Editing a minibinder against maltose O-acetyltransferase

The target was maltose O-acetyltransferase from Campylobacterales: MGGVNLNSLTCCYIKNKFYMDIAKVLYIGNGVFMNKNVSLEGEGTVMIGDGVKIGPNVQFITTNHLDGSDEVKDIYIGNNVWIGANCIILPGSIIEENINIAAGSIVRGKILDGKLWAGNPAIKKR

The starting design was a 68-residue minibinder: SLDLNSPEEVKKFNPAAILVKRSGDLSKPPVSEPEAVLDRLFPDYRLIQEDHFTFEGEDRVLLIYKRR

Here is the predicted structure of the unmutated complex.
């Protein structure tokens, strides 16, 4: 299903079933951890900063199909972000550094400060 | 700054690695602006993995570049 072989990528720890769509670019920092079954979908760019931790089954979606036309928007994840299990990160999402996203959250828009965001859509909790 | 297609923004971000999944026919031009930016970053990044595979009858490639 479009999985990738990551044998040479030693700067990061990425567990099995990592998926990346065709025609896609990923910029990734040092010390990134991705749990199993993380996927990068759509044709937009994903940028993941240093020390990011990503829980299992997290989806990064860069293509928006809402109004009958495809819109591609990139995703930015700042340094030392922690994304909990089963989160969905929607097109155009920006998560600045040192922020935690609770498991099961749907992220859209800009998450620019705070410590913890949660829910659908994710809102600042602390 | 929000322009991920800017070489200046990518250099400031200073990624440790860059993963590209594209057409396996490397004689064709890059298919997206992020791939084109990669050409302008080349002295700083080294190709360390090039995996060719077939998906739905099309040749594809995974490229992994590591910061020097």
């Amino acid at each position: 299903m479009g999985g990738v072989n990551l044998n040479s990528l030693t700067c990061c720890y990425i567990k099995n079933k990592f998926y990346m769509d065709i025609a896609k670019v990923l910029y990734i920092g040092n010390g990134v951890f991705m749990n199993k079954n993380v996927s990068l979908e759509g044709e937009g760019t994903v940028m993941i900063g240093d020390g990011v931790k990503i829980g299992p089954n997290v989806q990064f979606i860069t293509t928006n199909h809402l109004d009958g036309s495809d819109e591609v928007k990139d995703i930015y994840i700042g340094n030392n972000v922690w994304i909990g299990a089963n989160c969905i990160i929607l097109p155009g999402s920006i998560i600045e550094e040192n922020i935690n996203i609770a498991a099961g959250s749907i992220v859209r828009g800009k998450i620019l400060d705070g410590k913890l965001w949660a829910g659908n859509p994710a809102i600042k909790k602390r | 700054s929000l322009d991920l297609n800017s070489p200046e923004e990518v250099k400031k971000f200073n990624p440790a690695a860059i993963l590209v999944k594209r057409s396996g026919d490397l004689s064709k031009p890059p298919v997206s602006e992020p791939e084109a930016v990669l050409d302008r970053l080349f002295p700083d990044y080294r190709l360390i993995q090039e995996d060719h595979f077939t998906f739905e009858g099309e040749d594809r490639v995974l490229l992994i570049y590591k910061r020097r």

Every structure and binding effect described here was computed rather than measured.

1. Versus the starting design, F13V+P15I was predicted to bind far worse. Binder F13, in the first helix, had lain against target Y27, M47, I48, G49 and Y76, while P15, in the loop that follows, rested on target Y27. The candidate could not be placed reliably on the target, so there were no new contacts to read, and neither edit could be singled out.

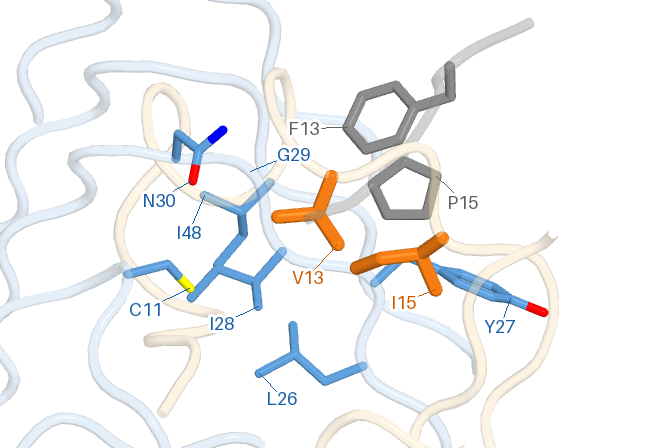
F13V+P15I laid onto the earlier design's pose, with old side chains gray, new ones orange and target residues, including Y27, I28 and I48, blue. These views use one predicted model apiece and draw its polar contacts as dashes; the text follows the consensus of the predictions, so the two can differ.

2. D51F had an unfavorable effect on predicted binding. The aspartate, on the binder's second strand, had only grazed target N5, whereas phenylalanine packed against both V4 and N5. Elsewhere, binder K21 lost its hydrogen bonds to the backbone of target G2 and A23, and binder Q49 lost its bond to the backbone of N5. The ring may have nudged the target's N-terminal segment away from these partners.

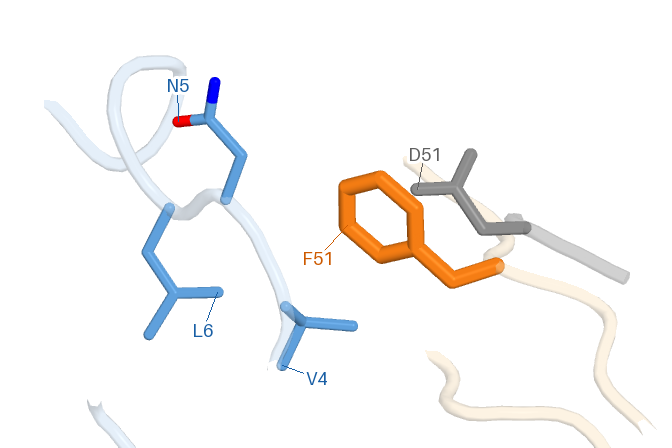
D51F beside target V4, N5 and L6.

3. Modelled binding for P15L+D51N seemed far weaker than for the starting design. Leucine kept the loop's contact with target Y27 and added M47, while the asparagine had no lasting partner. Binder N14 gained a backbone hydrogen bond to target N30 and binder L19 reached target L6, but binder F13 came away from target Y27, I48 and G49. Proline restricts the backbone, so replacing it could have shifted the adjoining helix, although D51N may have shared the cost.

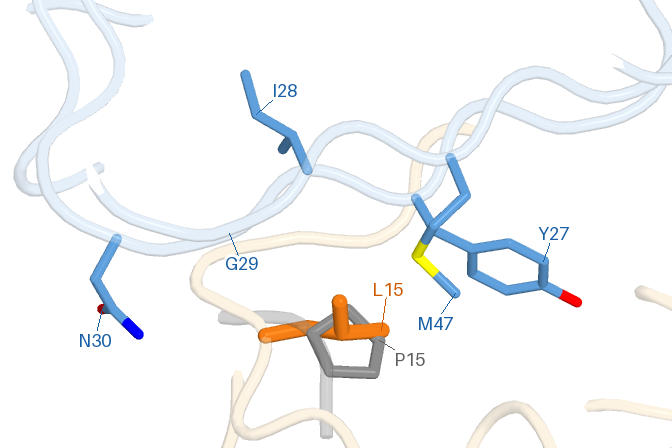
P15L with target Y27, I28, N30 and M47.

4. F13Y+I48V roughly matched the starting design in predicted binding. Tyrosine retained only target M47 and Y76 from the phenylalanine's patch. Valine, on the second strand, still lay against target S8 and added a backbone hydrogen bond to it. Binder R60 gained a bond to the backbone of target I22, while binder K21 lost one to A23. These exchanges brought no clear advantage, and neither edit was kept.

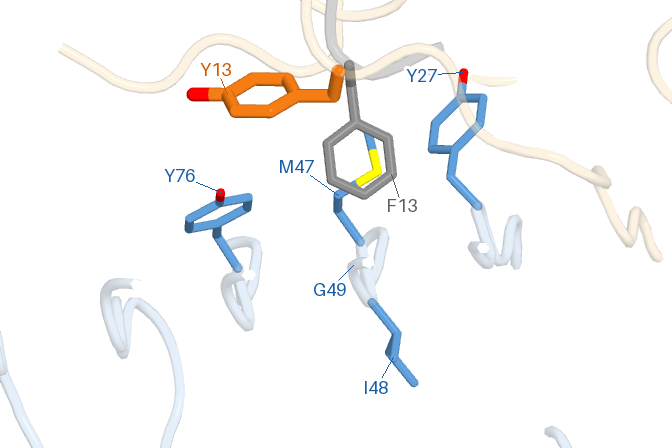
F13Y near target Y27, M47 and Y76.

5. Against the starting design, K21F+R60Q was predicted to bind about equally well. Binder K21, on the first strand, had hydrogen-bonded to the backbone of target G2 and M20. Phenylalanine gave up those bonds and the contact with I22, but kept the packing on M20 and the main-chain pairing with target A23 and K24. On the third strand, Q60 only brushed target I22, where arginine had packed, and binder P34 left target V25. The surviving strand pairing may explain the tolerance.

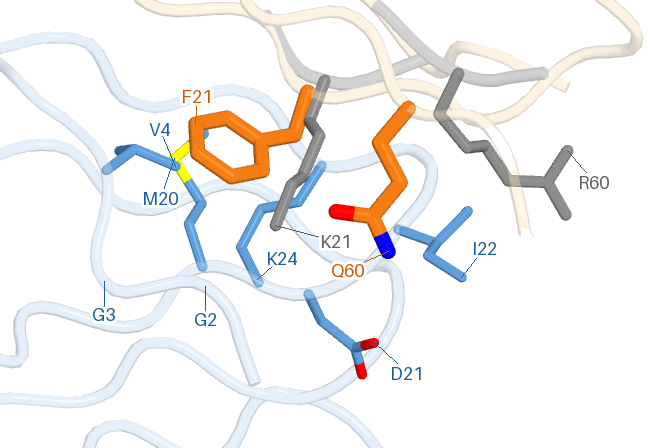
K21F+R60Q around target G2, M20, I22 and K24.

6. K21D+F55T was essentially neutral for predicted binding. Aspartate lost the lysine's packing and its bonds to target G2, M20 and A23, but hydrogen-bonded to the backbone of I22 and stayed paired with K24. Binder position 55, on the second strand, went from skimming target G2 to skimming M1. Even a charge reversal was thus tolerated in this pair, though it was not carried forward.

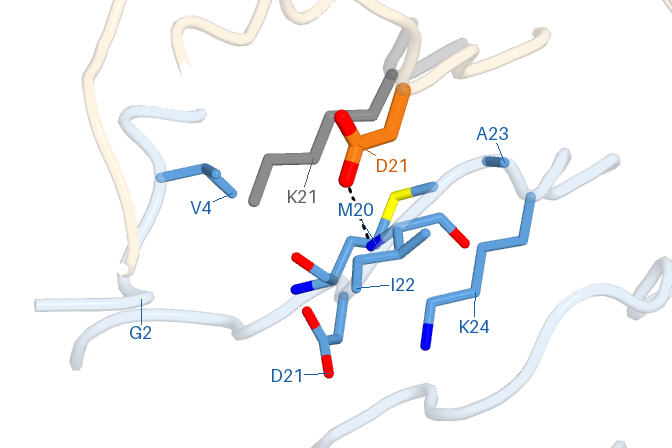
K21D among target M20, D21, I22, A23 and K24.

7. Computed binding for F13I seemed level with the starting design. Of the broad patch under the phenylalanine, isoleucine touched only target M47, so the aromatic ring appeared dispensable. Since isoleucine resembles valine, this also cast suspicion on P15I in the first candidate.

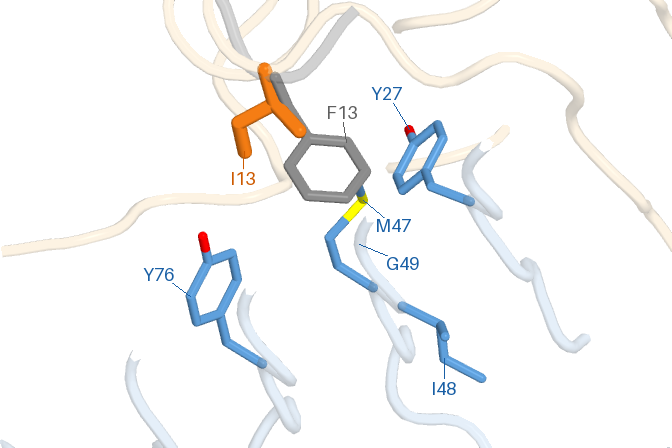
F13I with target Y27, M47, I48 and Y76.

8. V10F+P15W fell far short of the starting design in predicted binding. Binder V10, in the first helix, and P15 had both leaned on target Y27, and with aromatic rings in their places no dependable arrangement of the complex emerged. Crowding around that tyrosine was a plausible cause, as was the loss of the proline's rigidity.

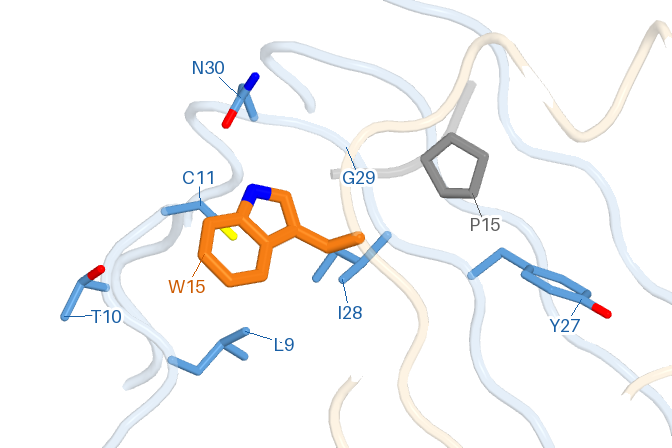
P15W laid onto the earlier design's pose, near target C11, Y27, I28 and N30.

9. Compared with the starting design, V37I+R60A was expected to bind about as well. Binder position 37, in the second helix, remained at the fringe of target Y27. Alanine at 60 still met target I22, suggesting that this contact needed neither the length nor the charge of arginine. The starting design remained the best design so far.

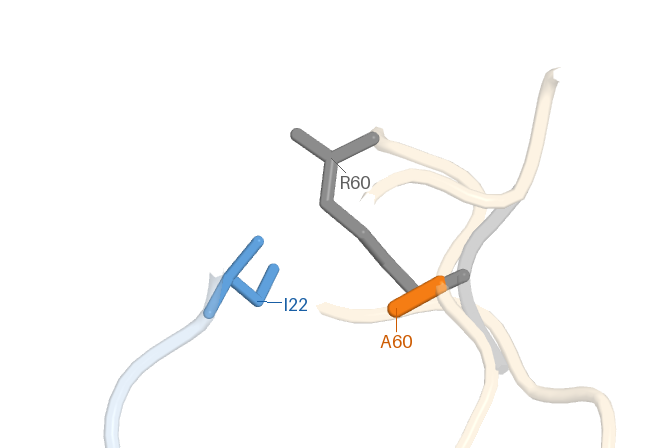
R60A next to target I22.

10. F13K was favorable for predicted binding and gave a new best design so far. Lysine let go of target Y27, I48 and G49, kept M47 and Y76, and made a hydrogen bond to Y76. Binder V10 also gained contact with target M47. Lysine probably suited the spot because its methylenes could cover nonpolar surface while its amine reached the tyrosine hydroxyl. Neither tyrosine nor isoleucine at binder position 13 had made that bond.

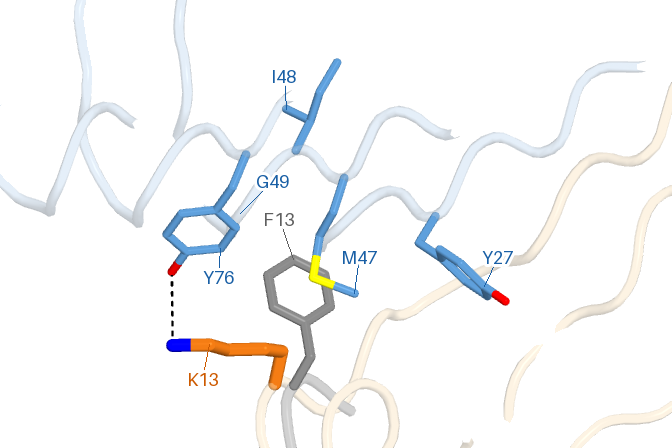
F13K beside target Y27, M47 and Y76.

11. Predicted binding for P15I+I64V seemed weaker than for the best design so far, which now carried K13. Isoleucine extended the proline's contact with target Y27 to I28 and M47, while position 64, on the binder's third strand, stayed marginal. Binder L4 reached target Y76, and binder N5 hydrogen-bonded to target Y27 and T45. However, binder V10 lost target M47 and binder L19 lost target L9. Removing the proline may again have traded well-seated contacts for poorer ones, though I64V could not be excluded.

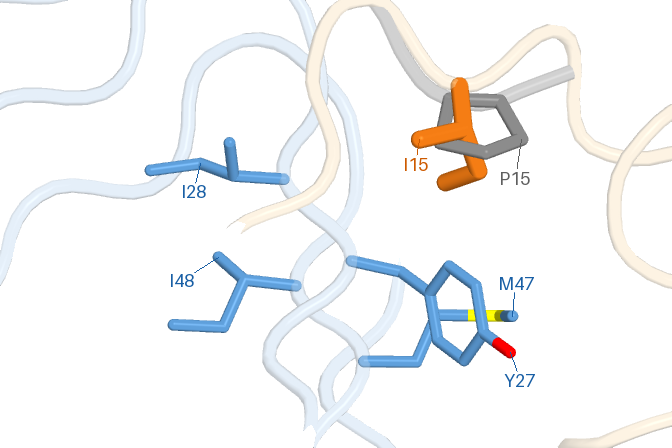
P15I with target Y27, I28, M47 and I48.

12. I18Y underperformed the best design so far by a wide margin in the predictions. Binder I18 had packed on target Y27 from the middle of the first strand, between A17 and L19, which paired with the target backbone. The tyrosine candidate had no trustworthy docked structure. As this was a lone edit, the likely reading was that the larger ring did not fit, either at the interface or within the binder's own fold.

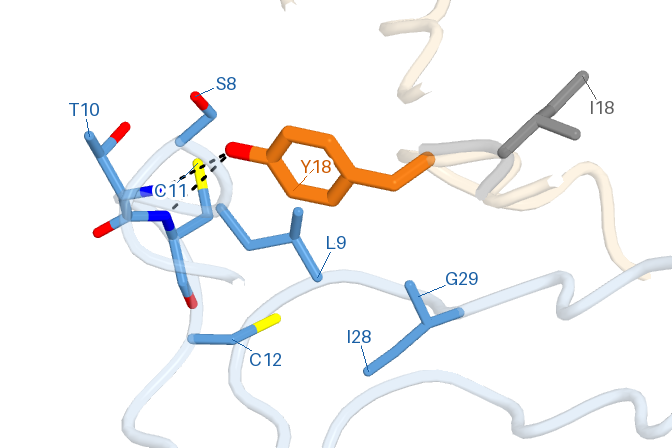
I18Y near target L9, C11, I28 and G29.

13. Versus the best design so far, K21Y+F42L was predicted to bind better, and both edits were carried forward. Tyrosine gave up the lysine's side-chain hydrogen bonds but spread across target M1 and D21 as well as M20 and I22, with the main-chain pairing intact. Binder position 42, in the second helix, had no persistent target contact before or after. The gain could have come from the ring's wider coverage or from repacking within the binder.

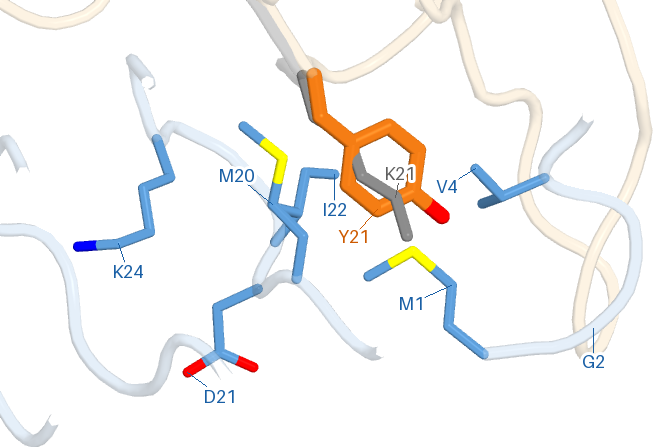
K21Y among target M1, M20, D21 and I22.

14. R22S+L41W was strongly unfavorable for modelled binding. Binder R22, on the first strand, had only grazed target I22 and A23, while L41, in the second helix, had rested on target Y27. Neither replacement held a steady contact, and a new hydrogen bond from binder Q49 to the backbone of target S8 did not compensate. Tryptophan may have been too bulky to take the leucine's place at Y27, but its effect was not isolated.

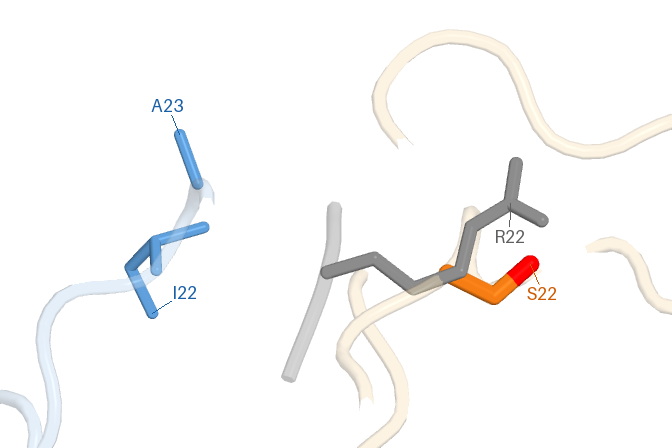
R22S beside target I22 and A23.

15. Computed binding for Y21K+P34A seemed stronger than for the best design so far, which this candidate replaced. The restored lysine hydrogen-bonded to the backbone of target G2, G3 and M20, giving up the tyrosine's contacts with M1 and D21 and the pairing with A23. Alanine, in the second helix, sat on target V25 as proline had. Binder F55 now packed on target I22, and binder R60 bonded to its backbone. Because position 21 merely reverted, P34A may have helped the binder settle differently, perhaps together with L42.

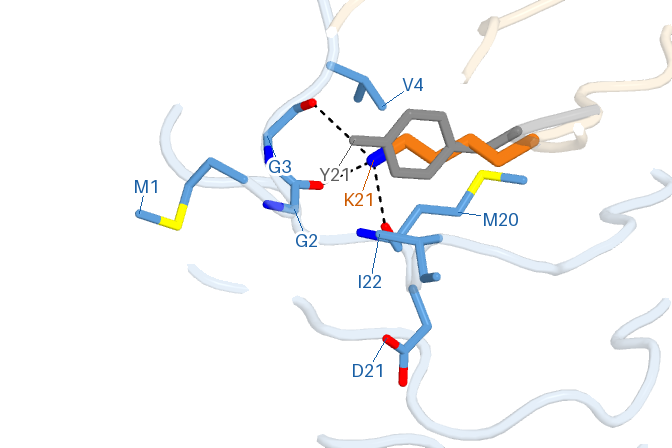
Y21K with target G2, G3, M20 and I22.

16. V10M+A16T trailed the best design so far in predicted binding. Methionine touched target Y27 and M47, just as valine had. Threonine, at the start of the first strand, kept the alanine's packing on target C11, G29 and N30 and its pairing with I28, and added a hydrogen bond to the backbone of N30. The only loss was between binder A34 and target V25, so the contacts did not readily explain the result.

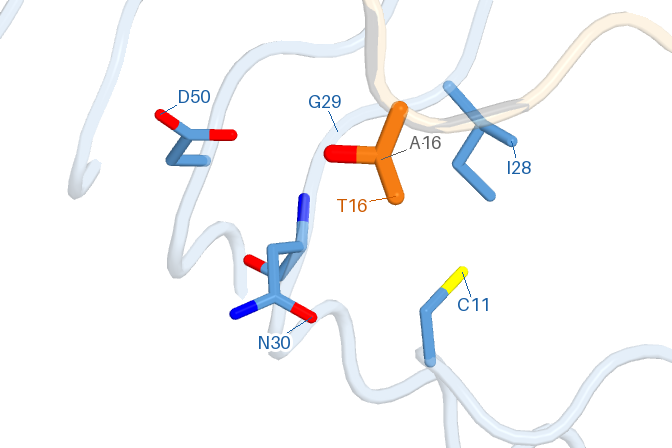
A16T near target C11, I28, G29 and N30.

17. Against the best design so far, K21Q was predicted to bind worse. Glutamine kept the bond to target M20 and regained pairing with A23, but lost the bonds to G2 and G3 and packed on D21 instead of I22. Binder F55 moved from target I22 to G2 and Y19, binder R60 lost its bond to I22, and binder I64 picked up target L6. The shorter, neutral amide apparently could not gather backbone carbonyls as the lysine did in this setting, although earlier backgrounds had tolerated other residues there.

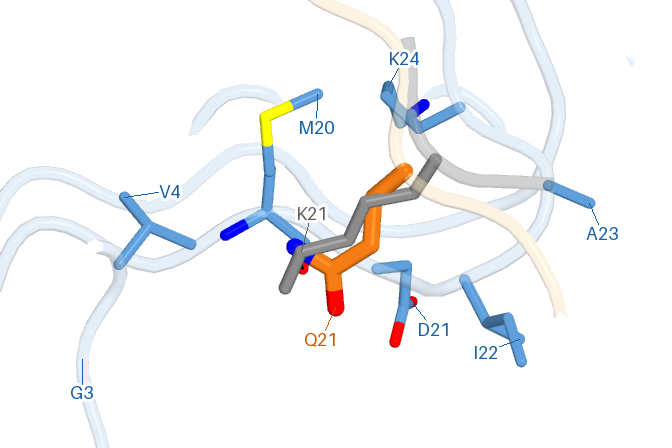
K21Q among target G3, M20, D21, I22 and A23.

The best design overall was candidate 15, which carried F13K+P34A+F42L and was predicted to bind far better than the start, with a confidently modelled interface: SLDLNSPEEVKKKNPAAILVKRSGDLSKPPVSEAEAVLDRLLPDYRLIQEDHFTFEGEDRVLLIYKRR

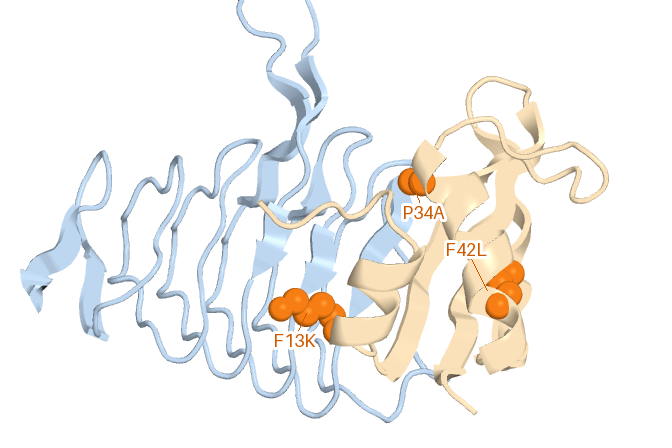
The whole final complex, with the target pale blue, the binder pale orange and the side chains that differ from the start as orange spheres.

The predictions favored a binder whose first strand paired with the target's K24 to I28 strand through the main chain of binder A16, A17, L19 and K21. Aliphatic side chains surrounded that pairing. Binder V10, P15, I18 and L41 gathered around target Y27, binder V20 and A34 covered target V25, and binder L19 lay on target L9, M20 and L26. Binder I48, Q49 and L62 held the target's N-terminal loop at V4, N5 and S8.

On either flank, the favored design used a long side chain ending in a hydrogen-bond donor. Binder K13, at target M47 and Y76, was the only improvement traced to a single edit. Binder K21 reached the backbone of target G2, G3 and M20 and was preferred to glutamine in the final setting, though that position had been permissive earlier. Binder A34 and L42 each arrived with another edit, so their own contributions remained uncertain.

The predictions disfavored tyrosine at binder position 18, phenylalanine at 51, and every pair of edits that removed P15 or put a large aromatic at 10 or 41. Extra contacts alone were a poor guide, since several candidates added packing or hydrogen bonds, lost others elsewhere and were predicted to bind more weakly.